# Editing a minibinder against a dTTP/UTP pyrophosphatase

The target, a dTTP/UTP pyrophosphatase from an Oscillospiraceae bacterium: MYILASASPRRKELLSLITTDFKIVPSGEEETVPNNIPPEKQPEYLARLKALSVSRNYPEYTVIGADTSVIADGKILGKPKNRSEAWDMITALSGSTHKVITGCAIVKKGVCRSFSKETLVEFYALDEREIEEYISTDEPYDKAGAYGIQGRGALLVKGIKGDYFNVVGLPVAALKRELGV

The starting design, a 92-residue minibinder: GELPVVISAGMSDEELIKALRKMVRRTKDEEDKLVLLFLIFLFIKKIKDKKLKKKLQDELEAFLREAKKSGDPDIVSFADSVIKFVEKRKRQ

Modelled complex:
């Protein structure tokens, strides 16, 4: 009945709280995003694109797309390609508050509905040793903003304002209500 | 937001692209237009039949050159990027 258009293990786990009757069909290719879309709107845009792209081959399924961005100083922080980028990203987040925005899209019977959720995440002020210790793990390199709130990155976080699961990658309570289940 | 996109399992690639172009023309919201335009671009990019792909890329280029005449900055920016990509691929 459902398709999750994401390869994320975190999103698979979170969606399982709503339903176990779904399959994974990733959108596959990297989507290009025009620079004229404001950073705060890009996650919802990408979620819609992913869900619509997958729904082409599965018109009888309800397709769920999602995309998560870490936004600091008005800029999207992607996944670091190397240790130097991870250092720069964690340094930029240190001692400050940044936004984590997840966009969600639901394609059902040829109609795409979408929404986004924002959570504010505050980091402790980190010294160089703390940053070096964290980026020396394998955790930063597959995560936006070079950190994950569920793993060792939990030790960097002073607090949050908003939905914790939104930071993980899927605002499941809001999604459940949008699905009407 | 809400975007009605009628996609049928029986549509050929050509039929699908034509339907999406009609949706672009009917759509007033600029973000919705951009989603549809990127979707057209992505579906053409995934076509394996090189002859059909080139035909549809040429048609997309012409469609975007017409769309640029509106003067909308977001449409112009997107159109310029895609036209440049298509022209570069033709040379290779």
């Amino acid at each position: 009945m459902y398709i999750l258009a994401s390869a994320s293990p975190r999103r698979k786990e979170l969606l399982s709280l709503i339903t176990t009757d779904f399959k994974i069909v990733p959108s596959g290719e990297e989507e290009t995003v025009p620079n004229n879309i404001p950073p705060e709107k890009q996650p919802e845009y990408l979620a819609r694109l992913k869900a619509l792209s997958v729904s082409r081959n599965y018109p009888e399924y309800t397709v769920i797309g999602a995309d998560t961005s870490v936004i600091a100083d008005g800029k999207i922080l992607g996944k670091p390609k190397n240790r130097s980028e991870a250092w720069d990203m964690i340094t930029a987040l240190s001692g400050s508050t940044h936004k984590v925005i997840t966009g969600c899209a639901i394609v059902k019977k040829g109609v795409c509905r979408s929404f986004s959720k924002e959570t504010l995440v505050e980091f402790y002020a980190l010294d160089e040793r703390e940053i070096e210790e964290y980026i020396s793990t394998d955790e930063p390199y597959d995560k936006a903003g070079a950190y994950g709130i569920q793993g060792r990155g939990a030790l960097l976080v002073k607090g949050i304002k908003g939905d914790y699961f939104n930071v993980v990658g899927l605002p499941v309570a809001a999604l459940k209500r949008e699905l009407g289940v | 937001g809400e975007l009605p996109v009628v996609i049928s399992a029986g549509m050929s690639d050509e039929e699908l692209i034509k339907a999406l172009r009609k949706m672009v023309r009917r759509t007033k919201d600029e973000e919705d237009k951009l989603v549809l335009l990127f979707l057209i671009f992505l579906f053409i990019k995934k076509i394996k039949d090189k002859k059909l792909k080139k035909k549809l890329q040429d048609e997309l280029e012409a469609f975007l050159r017409e769309a640029k005449k509106s003067g909308d900055p977001d449409i112009v920016s997107f159109a310029d990027s895609v036209i440049k990509f298509v022209e570069k691929r033709k040379r290779q």

The site centred on a target helix carrying Tyr45, Arg48, Leu49, Leu52, Ser53 and Arg56. It also took in a loop around Thr32 to Ile37 and the stretch from Gly110 to Ser114, most of which forms a strand. The binder laid its second helix against the target helix and paired its N-terminal strand with the target strand.

All structures and binding effects described here were computed, not measured. Each round edited the working design, meaning the best one up to that point, and was judged against it.

## Round 1: L39A

Should L39A be made, recognition of the target is predicted to deteriorate. Binder Leu39, in the second helix, had rested against target Leu49 and Leu52. With alanine there, the model could not place the binder reliably. A methyl group reaches much less far than a leucine side chain, so the edit probably left this hydrophobic patch poorly covered. Leu39 stayed.

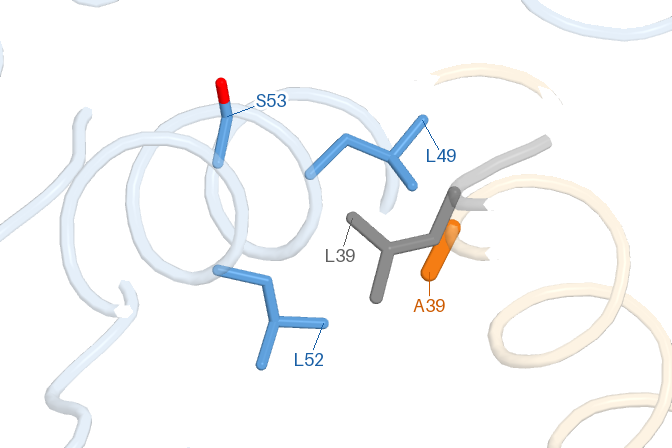
L39A near target Leu49, Leu52 and Ser53, with the old side chain in gray, the new one in orange and target residues in blue. In every panel, a dashed line is a polar contact in that particular model; the description keeps to bonds found in a majority of the models.

## Round 2: D32L

In the D32L variant, the predicted bond with the target was far weaker than in the working design. Binder Asp32, early in the second helix, had formed a salt bridge with target Arg48, and the variant had no dependable bound structure. Leucine is close to aspartate in size but has no charge to offer an arginine, which suggests that the carboxylate was what mattered. The edit was dropped.

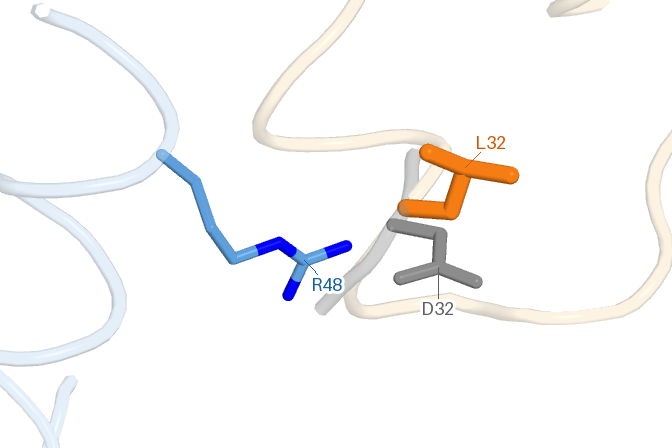
D32L beside target Arg48, with the variant overlaid on the earlier design's pose.

## Round 3: E2L/A9L

Following E2L/A9L, the binder was predicted to bind more weakly. Binder Glu2, in the N-terminal strand, had lain against target Val111 and Arg113, while Ala9, in the following loop, only grazed target Pro59. The variant's placement was too uncertain to read new contacts from. Losing an acid beside Arg113 may have hurt, or the larger residue at position 9 may have fitted badly. The two effects could not be separated, and neither edit was kept.

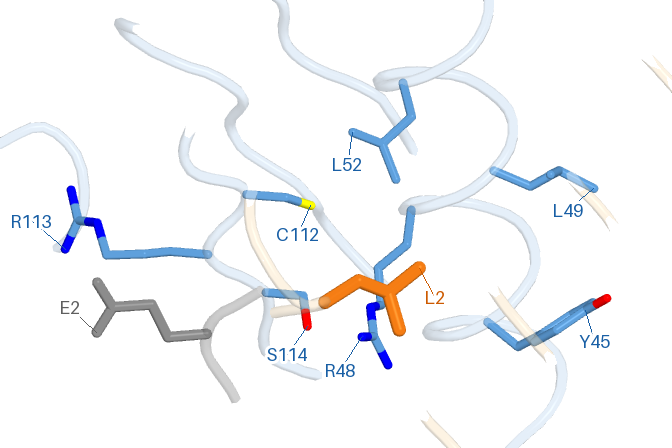
E2L overlaid on the earlier design's pose, with target residues including Cys112, Arg113 and Ser114.

## Round 4: G1S

Against the target, the G1S variant was predicted to perform better than the working design. Binder Gly1 had made a backbone-to-backbone hydrogen bond with target Ser114. Serine preserved it and added further hydrogen bonding to the same residue, plausibly securing the end of the paired strands with its small polar side chain. Elsewhere, binder Leu34 came into contact with target Ile37. G1S entered the working design.

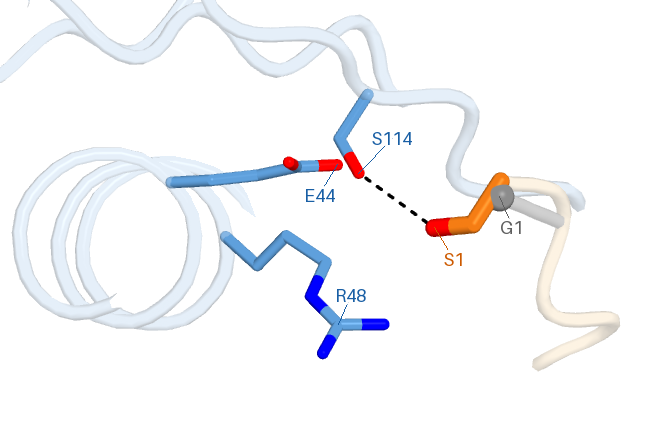
G1S with target Glu44, Arg48 and Ser114.

## Round 5: I7N/F38E

I7N/F38E on the target: probable improvement in predicted binding, and a large one. Binder Phe38, in the second helix, had sat against target Thr32, Tyr45 and Leu49. Glutamate still touched Thr32 and Leu49, but now hydrogen-bonded to Tyr45. That chemistry seems suited to the border between a hydrophobic patch and a polar loop, since glutamate's methylenes can pack while its tip accepts a bond from the tyrosine hydroxyl.

In the binder's first loop, Ile7 had leaned on target Arg56, whereas Asn7 merely brushed Pro59. Binder Ser8 picked up a hydrogen bond to the Arg56 backbone, Leu39 reached target Ser53, and Phe41 met target Val33, although Val35 lost touch with target Arg48. Both edits were carried forward, and the credit belongs to the pair.

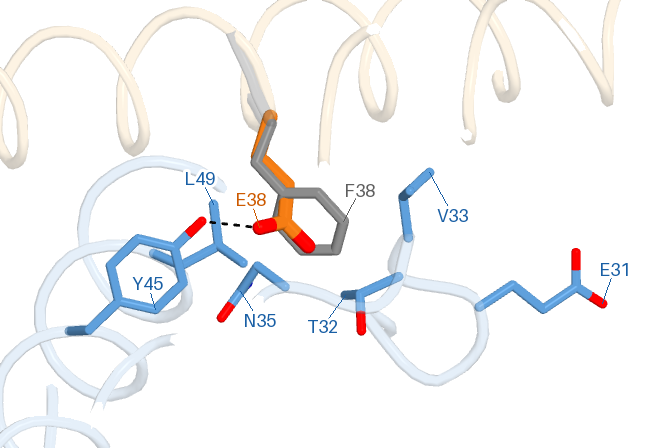
F38E among target residues including Thr32, Val33, Tyr45 and Leu49.

## Round 6: L3A/V6K

The short version for L3A/V6K: likely much worse binding, by prediction. Binder Leu3 had paired through its backbone with target Cys112, and Val6, in the loop, had no consistent partner on the target. No convincing complex emerged for the variant. Alanine can make the same backbone bond but favors strands less and buries less surface, while lysine brought a positive charge toward an arginine-rich site. Either could have contributed, and both were discarded.

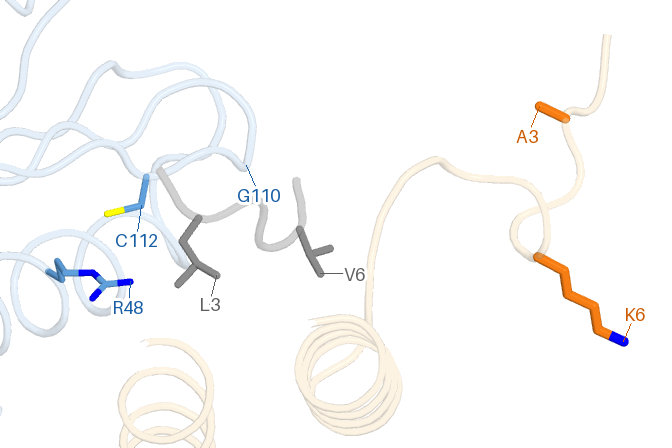
L3A/V6K overlaid on the earlier design's pose, with target Arg48, Gly110 and Cys112.

## Round 7: L3H/S12N

Should L3H/S12N be made, recognition of the target is expected to deteriorate sharply. Binder His3 retained the backbone bond to target Cys112, and Asn12, in the loop, skimmed target Arg56 just as serine had. The losses lay in the second helix: binder Glu38 left target Thr32, Phe41 left target Val33, and Lys45 lost a salt bridge to target Glu31.

The contacts at the edited positions do not explain so large a drop. Both variants replacing Leu3 fared badly, hinting that its side chain matters, but each carried a second edit. The working design was unchanged.

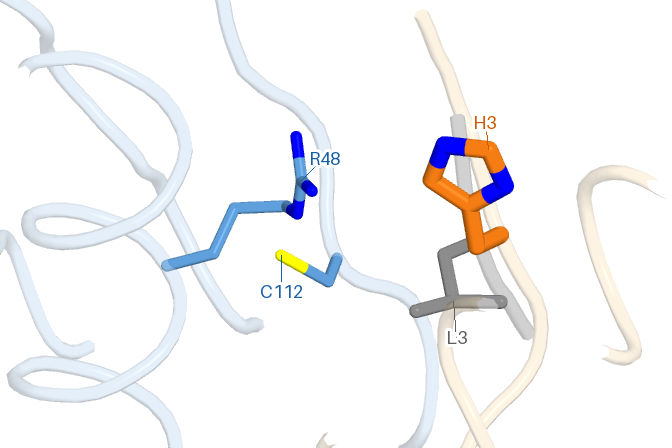
L3H with target Arg48 and Cys112.

## Round 8: V35L

In the V35L variant, the predicted bond with the target was about as strong as in the working design. Binder Val35, in the second helix, had touched target Tyr45, and the longer leucine also reached Arg48, Leu49 and Leu52. Binder Glu38 gained hydrogen bonding to target Thr32 as well.

However, binder Phe41 and Phe78 both lost target Val33, and the salt bridge from binder Lys45 to target Glu31 disappeared. Fuller packing on the target helix was apparently offset along the target loop. Val35 was retained.

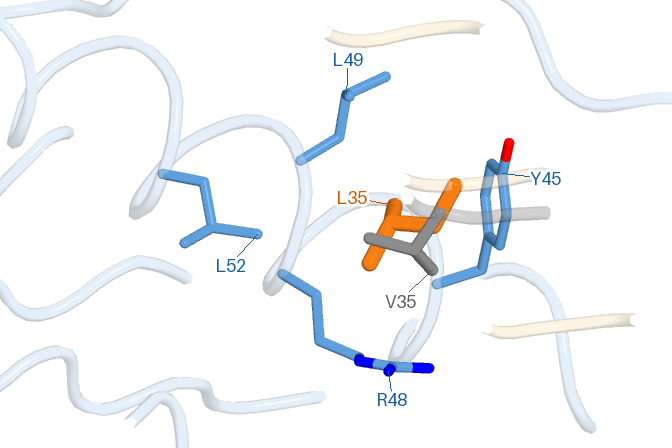
V35L with target Tyr45, Arg48, Leu49 and Leu52.

## Round 9: M11F/D74R

Following M11F/D74R, the binder was predicted to bind far more weakly. Both positions had been peripheral, with binder Met11 in the loop just reaching target Arg56, and Asp74 in the fourth helix just reaching target Asn36. The variant could not be positioned with confidence. Such light contacts do not account for the result, though a rigid ring or a reversed charge might have disturbed the binder's own structure. Neither edit went forward.

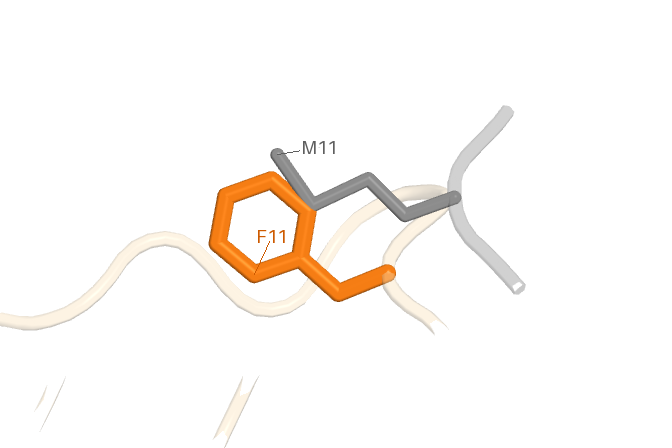
M11F, with no target residue near enough to be drawn.

## Round 10: E31K/D32A

Against the target, the E31K/D32A variant was predicted to perform far worse than the working design. Binder Glu31 had sat loosely near target Lys41, Tyr45 and Arg48, and Asp32 had held the salt bridge to Arg48. The model found no trustworthy arrangement for the variant.

Together, the edits removed two acids facing a basic patch and put a positive charge there, so an electrostatic mismatch is a reasonable inference. This agreed with D32L, although the separate cost of E31K remained unknown. Both acids stayed.

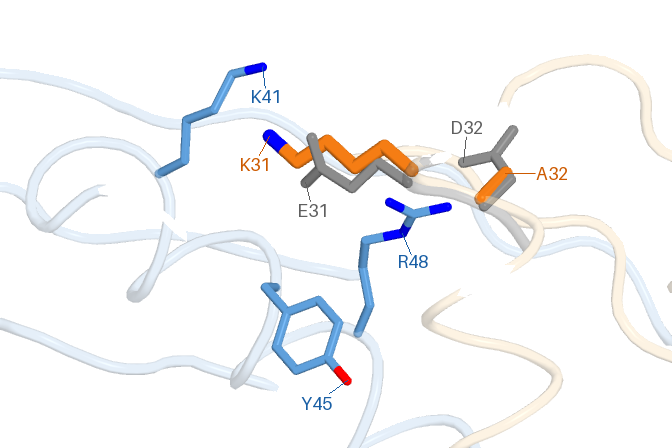
E31K/D32A overlaid on the earlier design's pose, with target Lys41, Tyr45 and Arg48.

## Round 11: L34Y/V35I

L34Y/V35I on the target: probable impairment of predicted binding. Binder Leu34 and Val35 had both rested on target Tyr45. Their replacements kept that contact, with Tyr34 extending to target Pro34 and Ile35 to target Arg48.

Meanwhile, binder Glu38 lost its hydrogen bond to Tyr45, Phe41 lost target Val33, and Lys45 lost its salt bridge to target Glu31. The added bulk around Tyr45 may have nudged the binder's second helix out of its earlier fit. The pair was set aside.

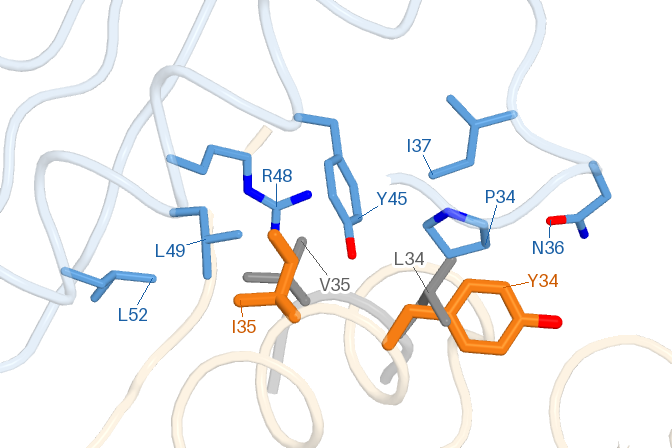
L34Y/V35I with target residues including Pro34, Tyr45 and Arg48.

## Round 12: S8P/L39I

The short version for S8P/L39I: likely much worse binding in the model. Binder Ser8 had hydrogen-bonded to the backbone of target Arg56, and Leu39 had covered target Leu49, Leu52 and Ser53. The variant yielded no credible binding mode. Proline restricts a loop's backbone, while isoleucine branches closer to the main chain than leucine and suits helices less well. Either change might have spoiled the fit, and neither was adopted.

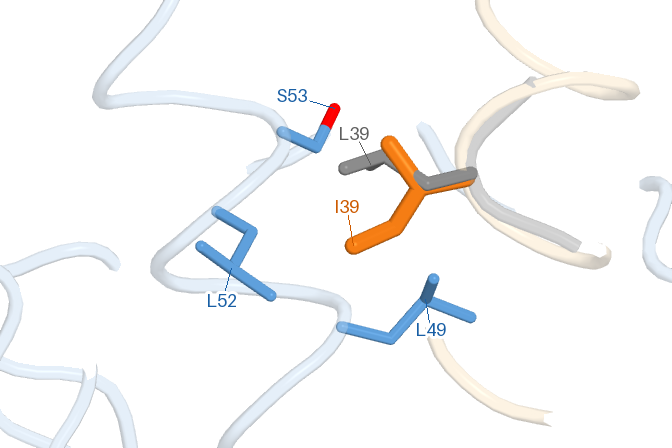
L39I overlaid on the earlier design's pose, with target Leu49, Leu52 and Ser53.

## Round 13: S81R

Should S81R be made, recognition of the target is predicted to deteriorate. Binder Ser81, in the fourth helix, had made only glancing contact with target Val33 and Pro34. Arginine reached target Thr32, and binder Leu34 gained contact with Pro34.

At the same time, binder Glu38 lost both its packing on Thr32 and its hydrogen bond to target Tyr45, and Phe41 came away from Val33. The long arginine seems to have competed with Glu38 for space beside the target loop. Ser81 stayed.

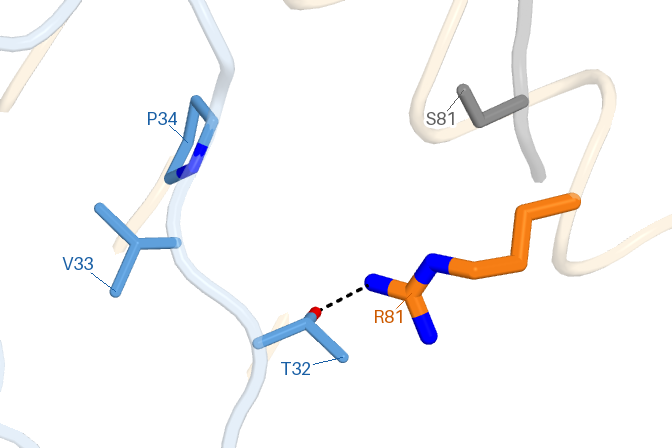
S81R with target Thr32, Val33 and Pro34.

## Round 14: S8Q/V35I

In the S8Q/V35I variant, the predicted bond with the target was far weaker than in the working design. Binder Gln8 kept serine's hydrogen bond to the backbone of target Arg56 and also lay against that residue. Ile35 again added target Arg48 to its contact with Tyr45.

Yet binder Phe41 and Phe78 lost target Val33, and Lys45 lost target Glu31. V35L had suffered the same losses at little net cost, so they do not explain the size of this drop. V35I had now appeared in two poorer variants, though never alone. Both edits were dropped.

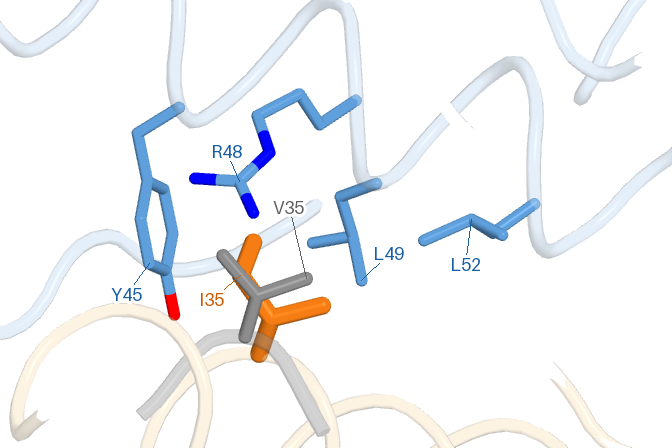
V35I with target Tyr45, Arg48, Leu49 and Leu52.

## Round 15: V6G/S8L

Following V6G/S8L, the binder was predicted to bind more strongly. Binder Val6 had lacked a lasting target contact, but Gly6 formed a backbone-to-backbone hydrogen bond with target Gly110. Glycine's flexibility may have let the loop prolong the strand pairing. Binder Leu8 traded serine's hydrogen bond for packing against target Arg56, whose aliphatic stem can accommodate a hydrophobic neighbor.

Binder Val35 regained target Arg48, and Glu38 reached target Val33. Binder Leu42 lost target Leu49, and Lys45 again lost target Glu31, suggesting that this salt bridge was dispensable. Both edits were kept, with their individual shares unresolved.

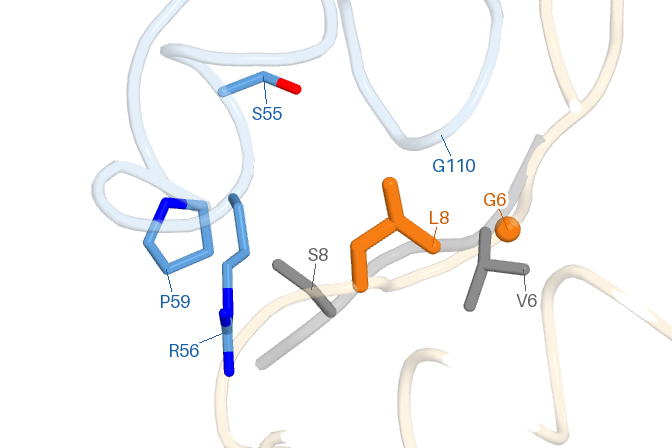
V6G/S8L with target Ser55, Arg56, Pro59 and Gly110.

## The final design

The best design overall carried G1S/V6G/I7N/S8L/F38E. It was predicted to bind far better than the starting design, and its interface was modelled with confidence.

Its sequence: SELPVGNLAGMSDEELIKALRKMVRRTKDEEDKLVLLELIFLFIKKIKDKKLKKKLQDELEAFLREAKKSGDPDIVSFADSVIKFVEKRKRQ

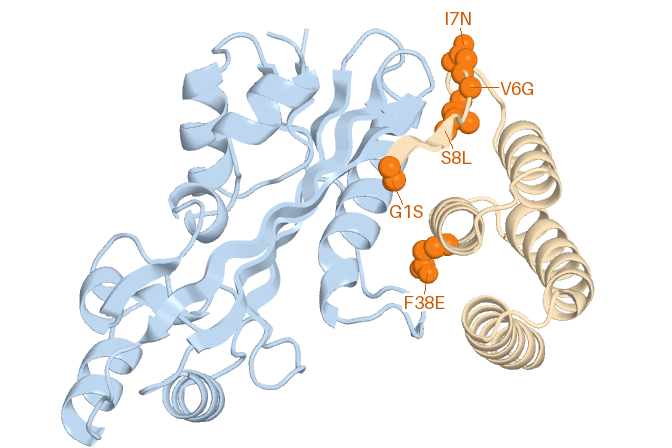
The final complex, with the target in pale blue, the binder in pale orange and the side chains that differ from the start as orange spheres.

## What this target wants

Along the target helix, the predictions favor an acid at binder position 32 facing Arg48, and leucine at 39 against Leu52 and Ser53. Single edits support both choices. The final model also paired binder Glu31 with target Lys41 and binder Asp13 with target Arg56, while binder Leu8, Leu16 and Phe43 surrounded that arginine.

Along the target strand, they favor backbone pairing from Ser114 to Gly110, with serine at binder position 1 and Glu2 and Leu3 retained. Gly6 and Leu8 were favored together, as were Asn7 and Glu38. That glutamate hydrogen-bonded to target Tyr45 and the backbone of Val33, while binder Phe41, Phe78 and Val82 packed around Val33. Position 35 accepted valine or leucine about equally.

The predictions argue against removing the charge at binder position 32, shrinking Leu39 or putting arginine at 81. Less directly, they discourage lysine at 31, tyrosine at 34, isoleucine at 35 and proline at 8. Extra contact at an edited residue was not enough by itself, and often came at the expense of the binder's modelled hold on the target loop around Thr32 and Val33.